The target is an mRNA interferase from the Terrabacteria group.

Target sequence: MMRRGEVRLTDLEPVRGSEASKRRPAIVVSNDRANVVAARLGRGVVTVVPITSNVARVFPFQVLLPGQEAGLRVQSKAQAEQVRSVSVERLGPVLGQLTTSTLAAVDDALRLHLDL

Starting minibinder: SLSEAQVRYLLYDKAPKAPQWPLPAQLEFGQNAYDLLLRQMRERGASEERIAARERQREEFVAAVRKDMQ

This is the structural model for those sequences.
Amino acid sequence: MMRRGEVRLTDLEPVRGSEASKRRPAIVVSNDRANVVAARLGRGVVTVVPITSNVARVFPFQVLLPGQEAGLRVQSKAQAEQVRSVSVERLGPVLGQLTTSTLAAVDDALRLHLDL
Amino acid sequence: SLSEAQVRYLLYDKAPKAPQWPLPAQLEFGQNAYDLLLRQMRERGASEERIAARERQREEFVAAVRKDMQ
Repeated sequence: MMRRGEVRLTDLEPVRGSEASKRRPAIVVSNDRANVVAARLGRGVVTVVPITSNVARVFPFQVLLPGQEAGLRVQSKAQAEQVRSVSVERLGPVLGQLTTSTLAAVDDALRLHLDL
Repeated sequence: SLSEAQVRYLLYDKAPKAPQWPLPAQLEFGQNAYDLLLRQMRERGASEERIAARERQREEFVAAVRKDMQ
């Protein structure tokens, strides 16, 4: 079952310019009703927020993540400014699940970045 | 004050060799955006724990930018 706050290895390529690239952890942030349908069909799109271990500067539309949270081994950040739709086929193994508090922080970052 | 083009460049320029936005402008933009974030969080009733976590994140951001300005 695919849910908001799941952290999965995700294939983000190909990319252009400043887009987050490579295969990296990403947070599922699309609504669970849509997530369930996409997962069941094995087709369709899911919305994700990429994660990076480059934490040198954490802007307010980014969320610093504890190193042990959600299966992450190093201190990382979620990049809400890199939110994107991906084919469900790009989603790989589940690494873990964000806590409710951390997911709420990602929601705040999305609202800020998307002016909602 | 930052123009819309400057904001878009700052947010989306991840090319390692592309010119970076000047550090003082990054600091100003980031602090203003943190002010807005914290205001929105308080208006939505975020807990003091969540507010404090974001305040710590803000402090680390300021320190990181200032370190790179030296």

All structures and binding effects here are computed predictions, not measurements.

Q: Binder Ala15, in helix 1, only grazes target Ser18. Would Ala15Glu hurt the predicted grip on the target?

A: No, binding should hold steady in the model. The binder shifts, and Glu15 meets target Asn54 while contacts with Ser18 and Phe59 are lost, perhaps an even trade. The starting design remains our template.

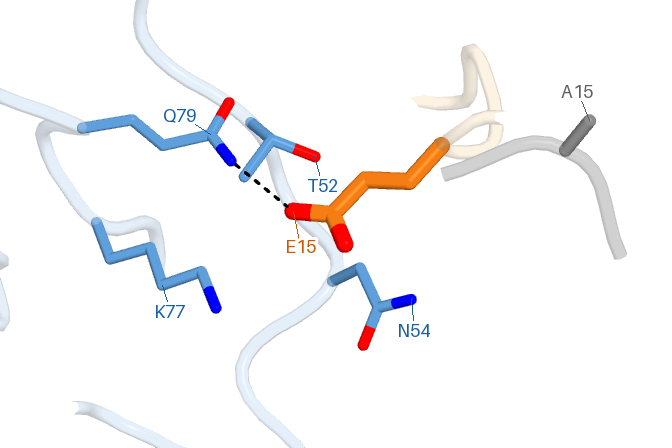
Ala15Glu near target Thr52, Asn54, Lys77 and Gln79, with the old side chain gray, the new one orange and target residues blue. The close-ups each come from a single predicted structure, whose polar contacts are dashed; the text follows the consensus of the predictions, so the two can differ.

Q: In helix 2, binder Gln26 hydrogen-bonds to target Arg57, and binder Arg44 lies against the like-charged target Arg111. Is Gln26Tyr + Arg44Lys affinity-enhancing, affinity-reducing or neutral?

A: Affinity-reducing, by prediction. Lys44 keeps the charge mismatch. Tyr26 rests on target Arg57 and Phe59 without the hydrogen bond, and binder Phe29 loses Phe59. Crowding may contribute, but neither mutation is tested alone.

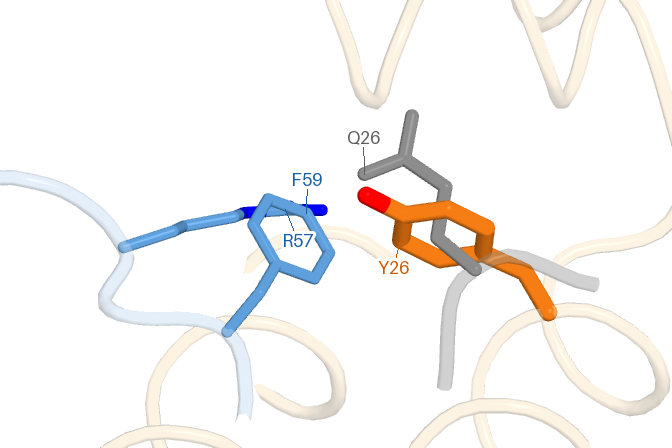
Gln26Tyr beside target Arg57 and Phe59.

Q: Binder Arg54, in helix 3, hydrogen-bonds to the target backbone at Pro60, Gln62 and Ala105. If Ala15 and Arg44 change too, what's the outcome of Ala15Leu + Arg44Gln + Arg54Tyr?

A: A large predicted reduction, with no reliable placement of the binder. Tyrosine cannot reproduce arginine's spread of hydrogen-bond donors, which makes position 54 a plausible suspect.

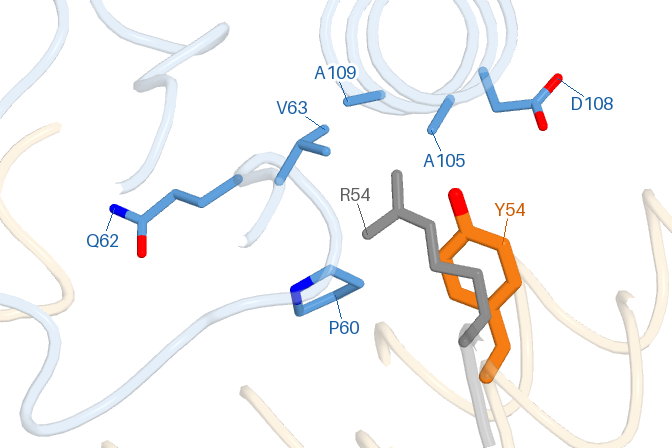
Arg54Tyr among target Pro60, Gln62, Ala105 and Asp108.

Q: Binder Tyr12 makes a backbone hydrogen bond to target Ser18. Would Tyr12Arg loosen the grip?

A: No, it is predicted to improve it, and this becomes the template. The binder repositions, with Arg12 against target Lys22 and its backbone bonded to Arg24. The start of helix 1 gains target Leu72, Arg73 and Leu95. That broader seating probably outweighs the like charges.

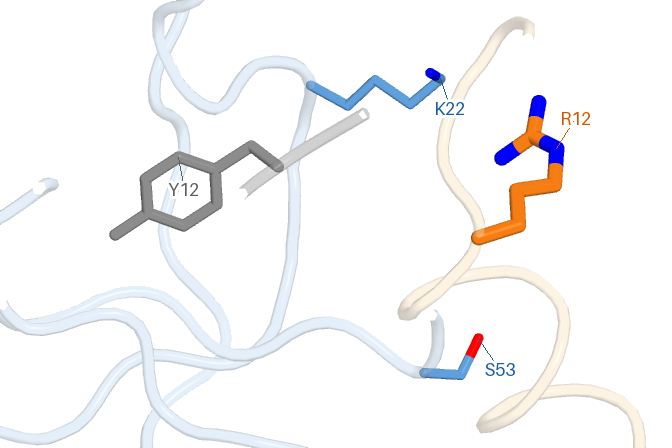
Tyr12Arg near target Lys22 and Ser53.

Q: Binder Phe29 lies against target Phe59 and Phe61. How would you classify Phe29Thr?

A: Neutral in the prediction, so the template stays. Thr29 has no stable partner, suggesting that this aromatic contact is dispensable.

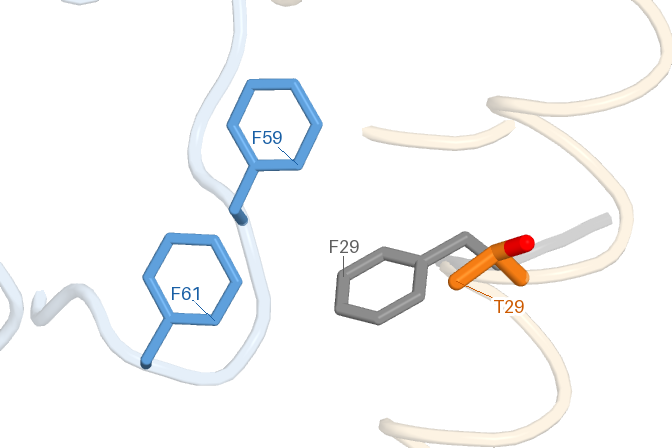
Phe29Thr beside target Phe59 and Phe61.

Q: Binder Leu11 now nestles among target Pro25, Ile51 and Val74, with backbone bonds to Arg24, Thr52 and Ser53. Binder Arg54 still holds the target backbone. What comes of Leu11His + Arg54His?

A: A large drop in predicted binding. His11 keeps only target Pro25 and Ser53, and His54 scarcely reaches Ala105. Histidine seems too short to replace the arginine, though either mutation could contribute.

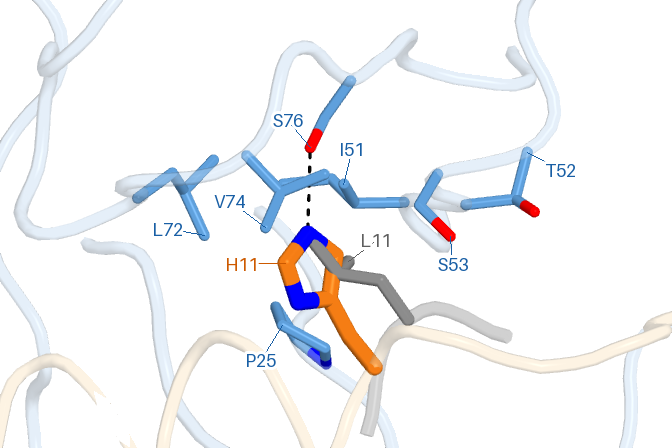
Leu11His among target Pro25, Ile51, Ser53 and Val74.

Q: Binder Leu37 sits against target Pro60, Asp108 and Leu112, while binder Gln26 and Arg44 meet Arg57 and Arg111. Would Gln26Tyr + Leu37Val + Arg44Asn hurt?

A: Yes, predicted binding weakens greatly, and no trustworthy complex emerges. The shorter valine may leave a gap, but this step cannot separate the three effects.

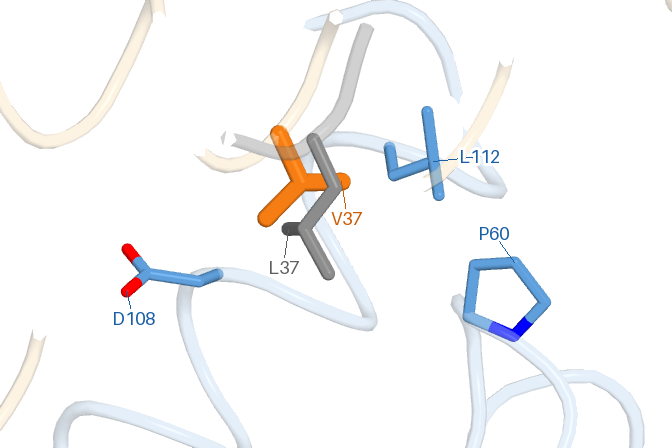
Leu37Val with target Pro60, Asp108 and Leu112.

Q: Binder Leu36 touches target Leu112, and binder Ala64 just brushes target Ala56 and Arg57. Is Leu36Tyr + Ala64Ser enhancing, reducing or neutral?

A: Affinity-enhancing, as computed, and both mutations enter the template. Tyr36 keeps Leu112, while Ser64 hydrogen-bonds to Arg57 and the backbone of Ala56. A small hydroxyl plausibly suits this loop, although helix 1 contacts also change, with binder Ala18 gaining target Phe59.

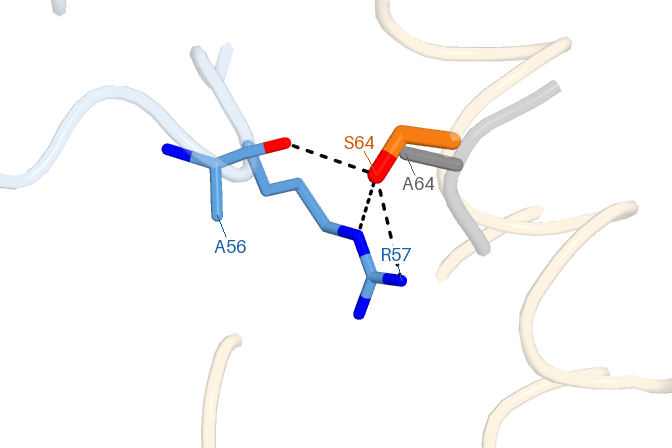
Ala64Ser beside target Ala56 and Arg57.

Q: Binder Arg44 bonds to the backbone of target Leu116, binder Phe61 touches target Arg57 and Phe59, and binder Asp68 forms a salt bridge with Arg57. What's the outcome of Arg44Lys + Phe61Tyr + Asp68Tyr?

A: A large predicted reduction. Tyr61 adds target Val58 and Tyr68 reaches Ala56, but Arg57 loses both the salt bridge and its bonds to binder Ser64. The Leu116 bond goes too. Extra packing apparently cannot repay these polar losses.

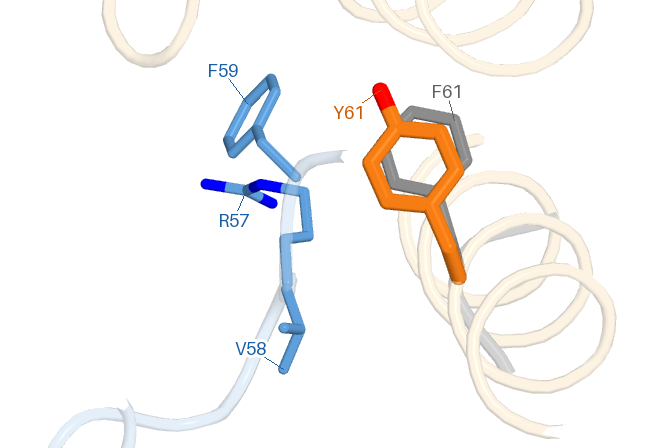
Binder Phe61Tyr with target Arg57, Val58 and Phe59.

Q: In this template, binder Leu11 rests on target Leu112. Would Leu11Val weaken the grip?

A: Yes, in the model it would. Val11 finds no lasting contact, the binder shifts, and its Ala18 and Leu37 lose target Phe59 and Pro60, respectively. Valine may lack the reach in this setting.

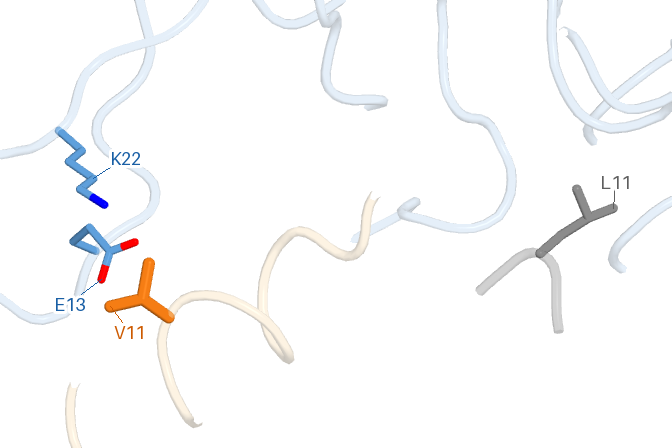
Leu11Val with target Glu13 and Lys22.

Q: Binder Ala33 touches target Pro60, while binder Tyr34 covers Phe59 and Pro60 and bonds to the backbone of Val58 and Phe59. Binder Asp68 pairs with target Arg57. How would you classify Ala33Val + Tyr34Gln + Asp68Asn?

A: Strongly affinity-reducing, by prediction, with no dependable binding arrangement. Added bulk, a missing ring and a neutralized charge could each contribute.

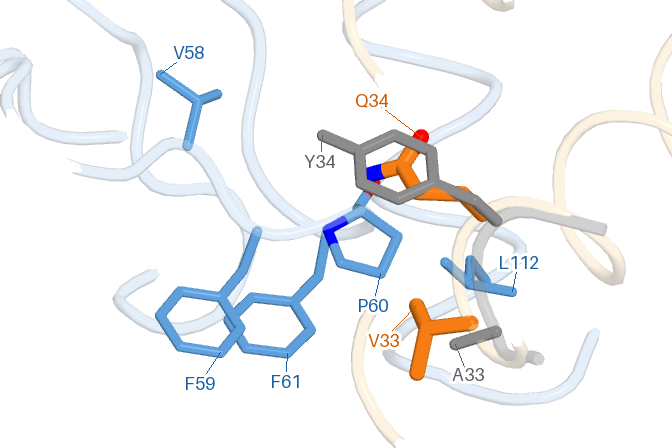
Tyr34Gln and Ala33Val near target Val58, Phe59 and Pro60.

Q: Binder Gln57 bonds to the target backbone at Gln62 and Leu64, while binder Leu11 and Val65 touch target Leu112 and Arg57. What follows from Leu11Gln + Gln57His + Val65Asp?

A: Much weaker predicted binding. The binder moves, Gln11 loses steady contact, His57 merely leans on Leu64, and Asp65 hardly meets Arg57 despite its opposite charge. Lost backbone bonds and lost packing probably both matter.

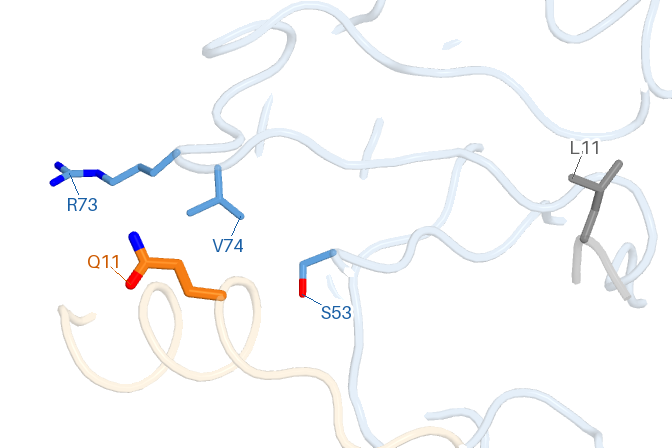
Leu11Gln near target Ser53, Arg73 and Val74.

Q: Binder Arg66 has no regular contact with the target. Would Arg66Glu hurt?

A: Yes, it is expected to weaken binding. Glu66 has no target partner either, and helix 1 even gains contacts, so the interface offers no clear explanation.

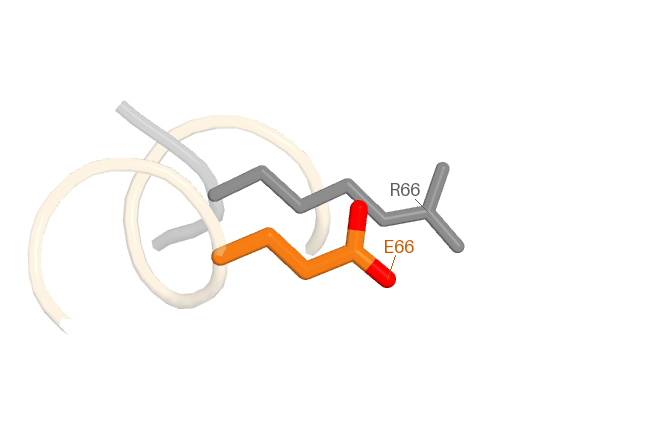
Arg66Glu, with no target residue close enough to draw.

Q: Binder Gly30 lies just within reach of target Pro60. Is Gly30Arg enhancing, reducing or neutral?

A: Sharply affinity-reducing in the model. Arg30 touches target Phe59, Pro60 and Phe61, but the binder shifts: its Ala18 and Pro19 leave Phe59, and its Gln26 loses the bond to target Arg57. There is probably too little room for a long side chain.

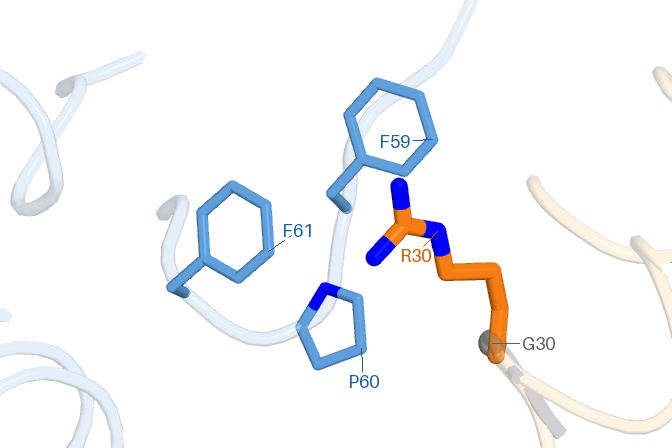
Gly30Arg against target Phe59, Pro60 and Phe61.

Q: Binder Ala15 now sits on target Phe61. What's the binding outcome of Ala15Val?

A: A predicted reduction. Val15 holds no consistent contact. Its branched side chain may fit poorly here, or suit the helix less well than alanine.

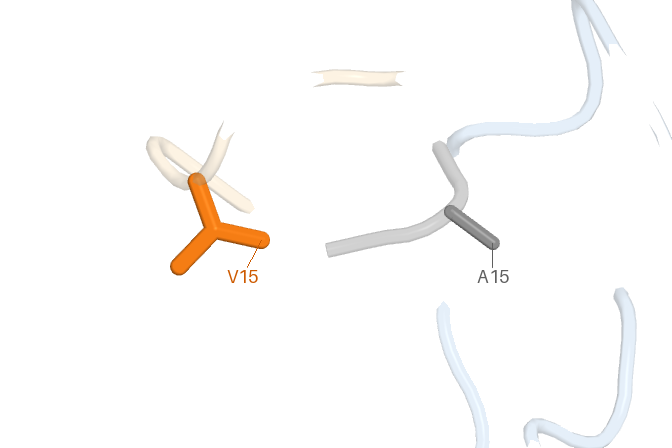
Ala15Val, with no target residue within drawing distance.

Q: Binder Arg8 forms a salt bridge with target Asp115, and binder Pro19 touches target Phe59. Would Arg8Val + Pro19Ala hurt the grip?

A: No, predicted binding holds steady, and the template is unchanged. Both new residues touch the same partners as before, so the salt bridge appears nonessential.

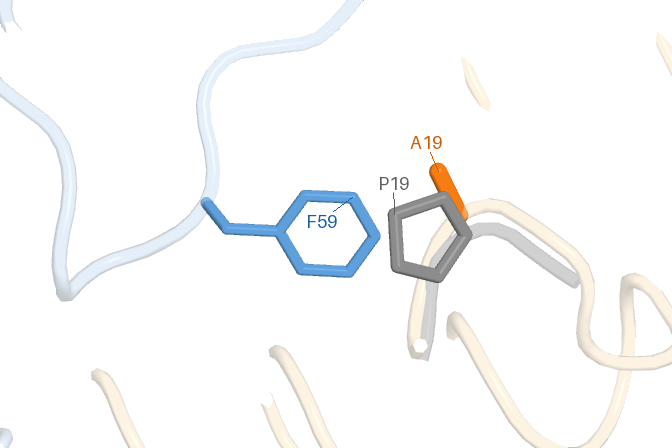
Pro19Ala beside target Phe59.

Q: Binder Tyr34 bonds to the target backbone, while binder Arg50 touches target Ala104 and pairs with Asp108. How would you classify Tyr34Phe + Arg50Tyr?

A: Affinity-reducing, as modelled. Phe34 keeps its packing but, lacking a hydroxyl, loses the backbone bonds. Tyr50 trades the salt bridge for a hydrogen bond, and binder Leu37 loses target Pro60 and Asp108. Either mutation could be responsible.

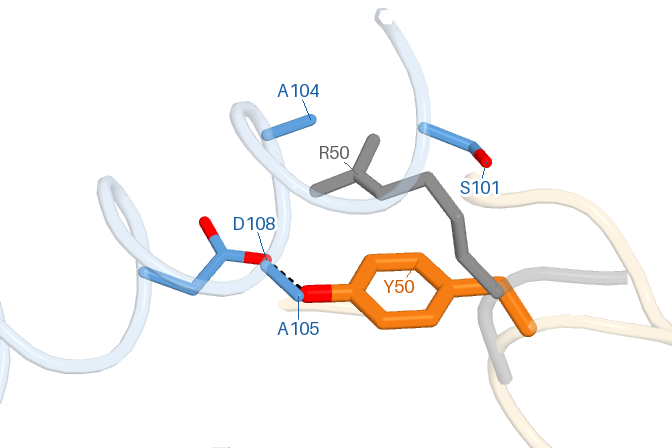
Arg50Tyr near target Ser101, Ala104, Ala105 and Asp108.

Q: Binder Leu11 and Tyr36 both touch target Leu112, while binder Asn32 has no stable target partner. What's the outcome of Leu11Val + Asn32Ala + Tyr36Leu?

A: A predicted improvement, giving a new template. Val11 and Leu36 share Leu112, and Val11 adds packing and a backbone hydrogen bond to target His113. Binder Arg12 gains a salt bridge with target Asp115. Since Leu11Val alone is unfavorable, the smaller residue at 36 or the helix-friendly Ala32 may let helix 1 settle differently.

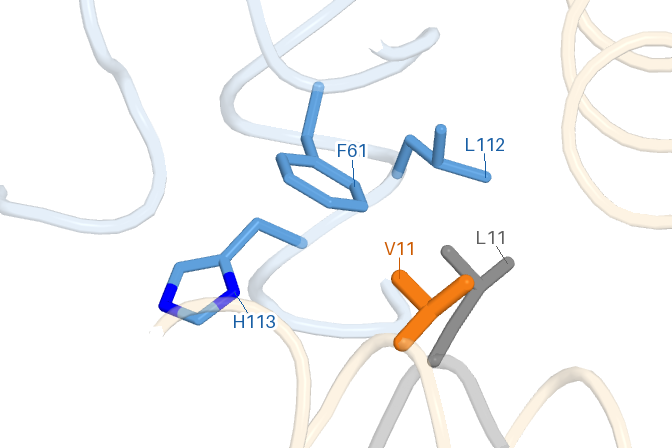
Leu11Val with target Phe61, Leu112 and His113.

This last template is the best overall, with a confidently modelled interface and far better predicted binding than the start. Its net changes are Leu11Val + Tyr12Arg + Asn32Ala + Ala64Ser.

Final sequence: SLSEAQVRYLVRDKAPKAPQWPLPAQLEFGQAAYDLLLRQMRERGASEERIAARERQREEFVASVRKDMQ

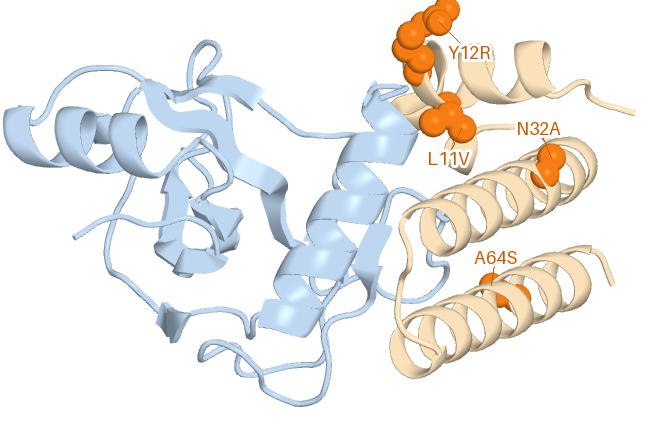
The final complex, with the target pale blue, the binder pale orange and side chains that differ from the start as orange spheres.

So what does this target want? The predictions favor close packing around its Phe59 and Pro60, supported by hydrogen bonds to the nearby backbone. On the binder, that means a ring with a hydroxyl at 34, the long donors Arg54 and Gln57, and small residues at 15 and 30. They also favor surrounding target Arg57 with polar partners: binder Gln26, Ser64 and the acidic Asp68.

Along the target's helix, the models prefer binder leucines at 36 and 37 against Leu112, and Arg50 opposite Asp108. Binder Arg12 is favored, while Val11 is favored only alongside Ala32 and Leu36. Binder positions 8, 19 and 29 tolerate the replacements tried.

The predictions discourage bulk at 30, valine at 15, glutamate at 66, and combinations that give up the backbone bonds or the partners of target Arg57. Many of these preferences come from grouped mutations, so they support the network of contacts more firmly than any one member.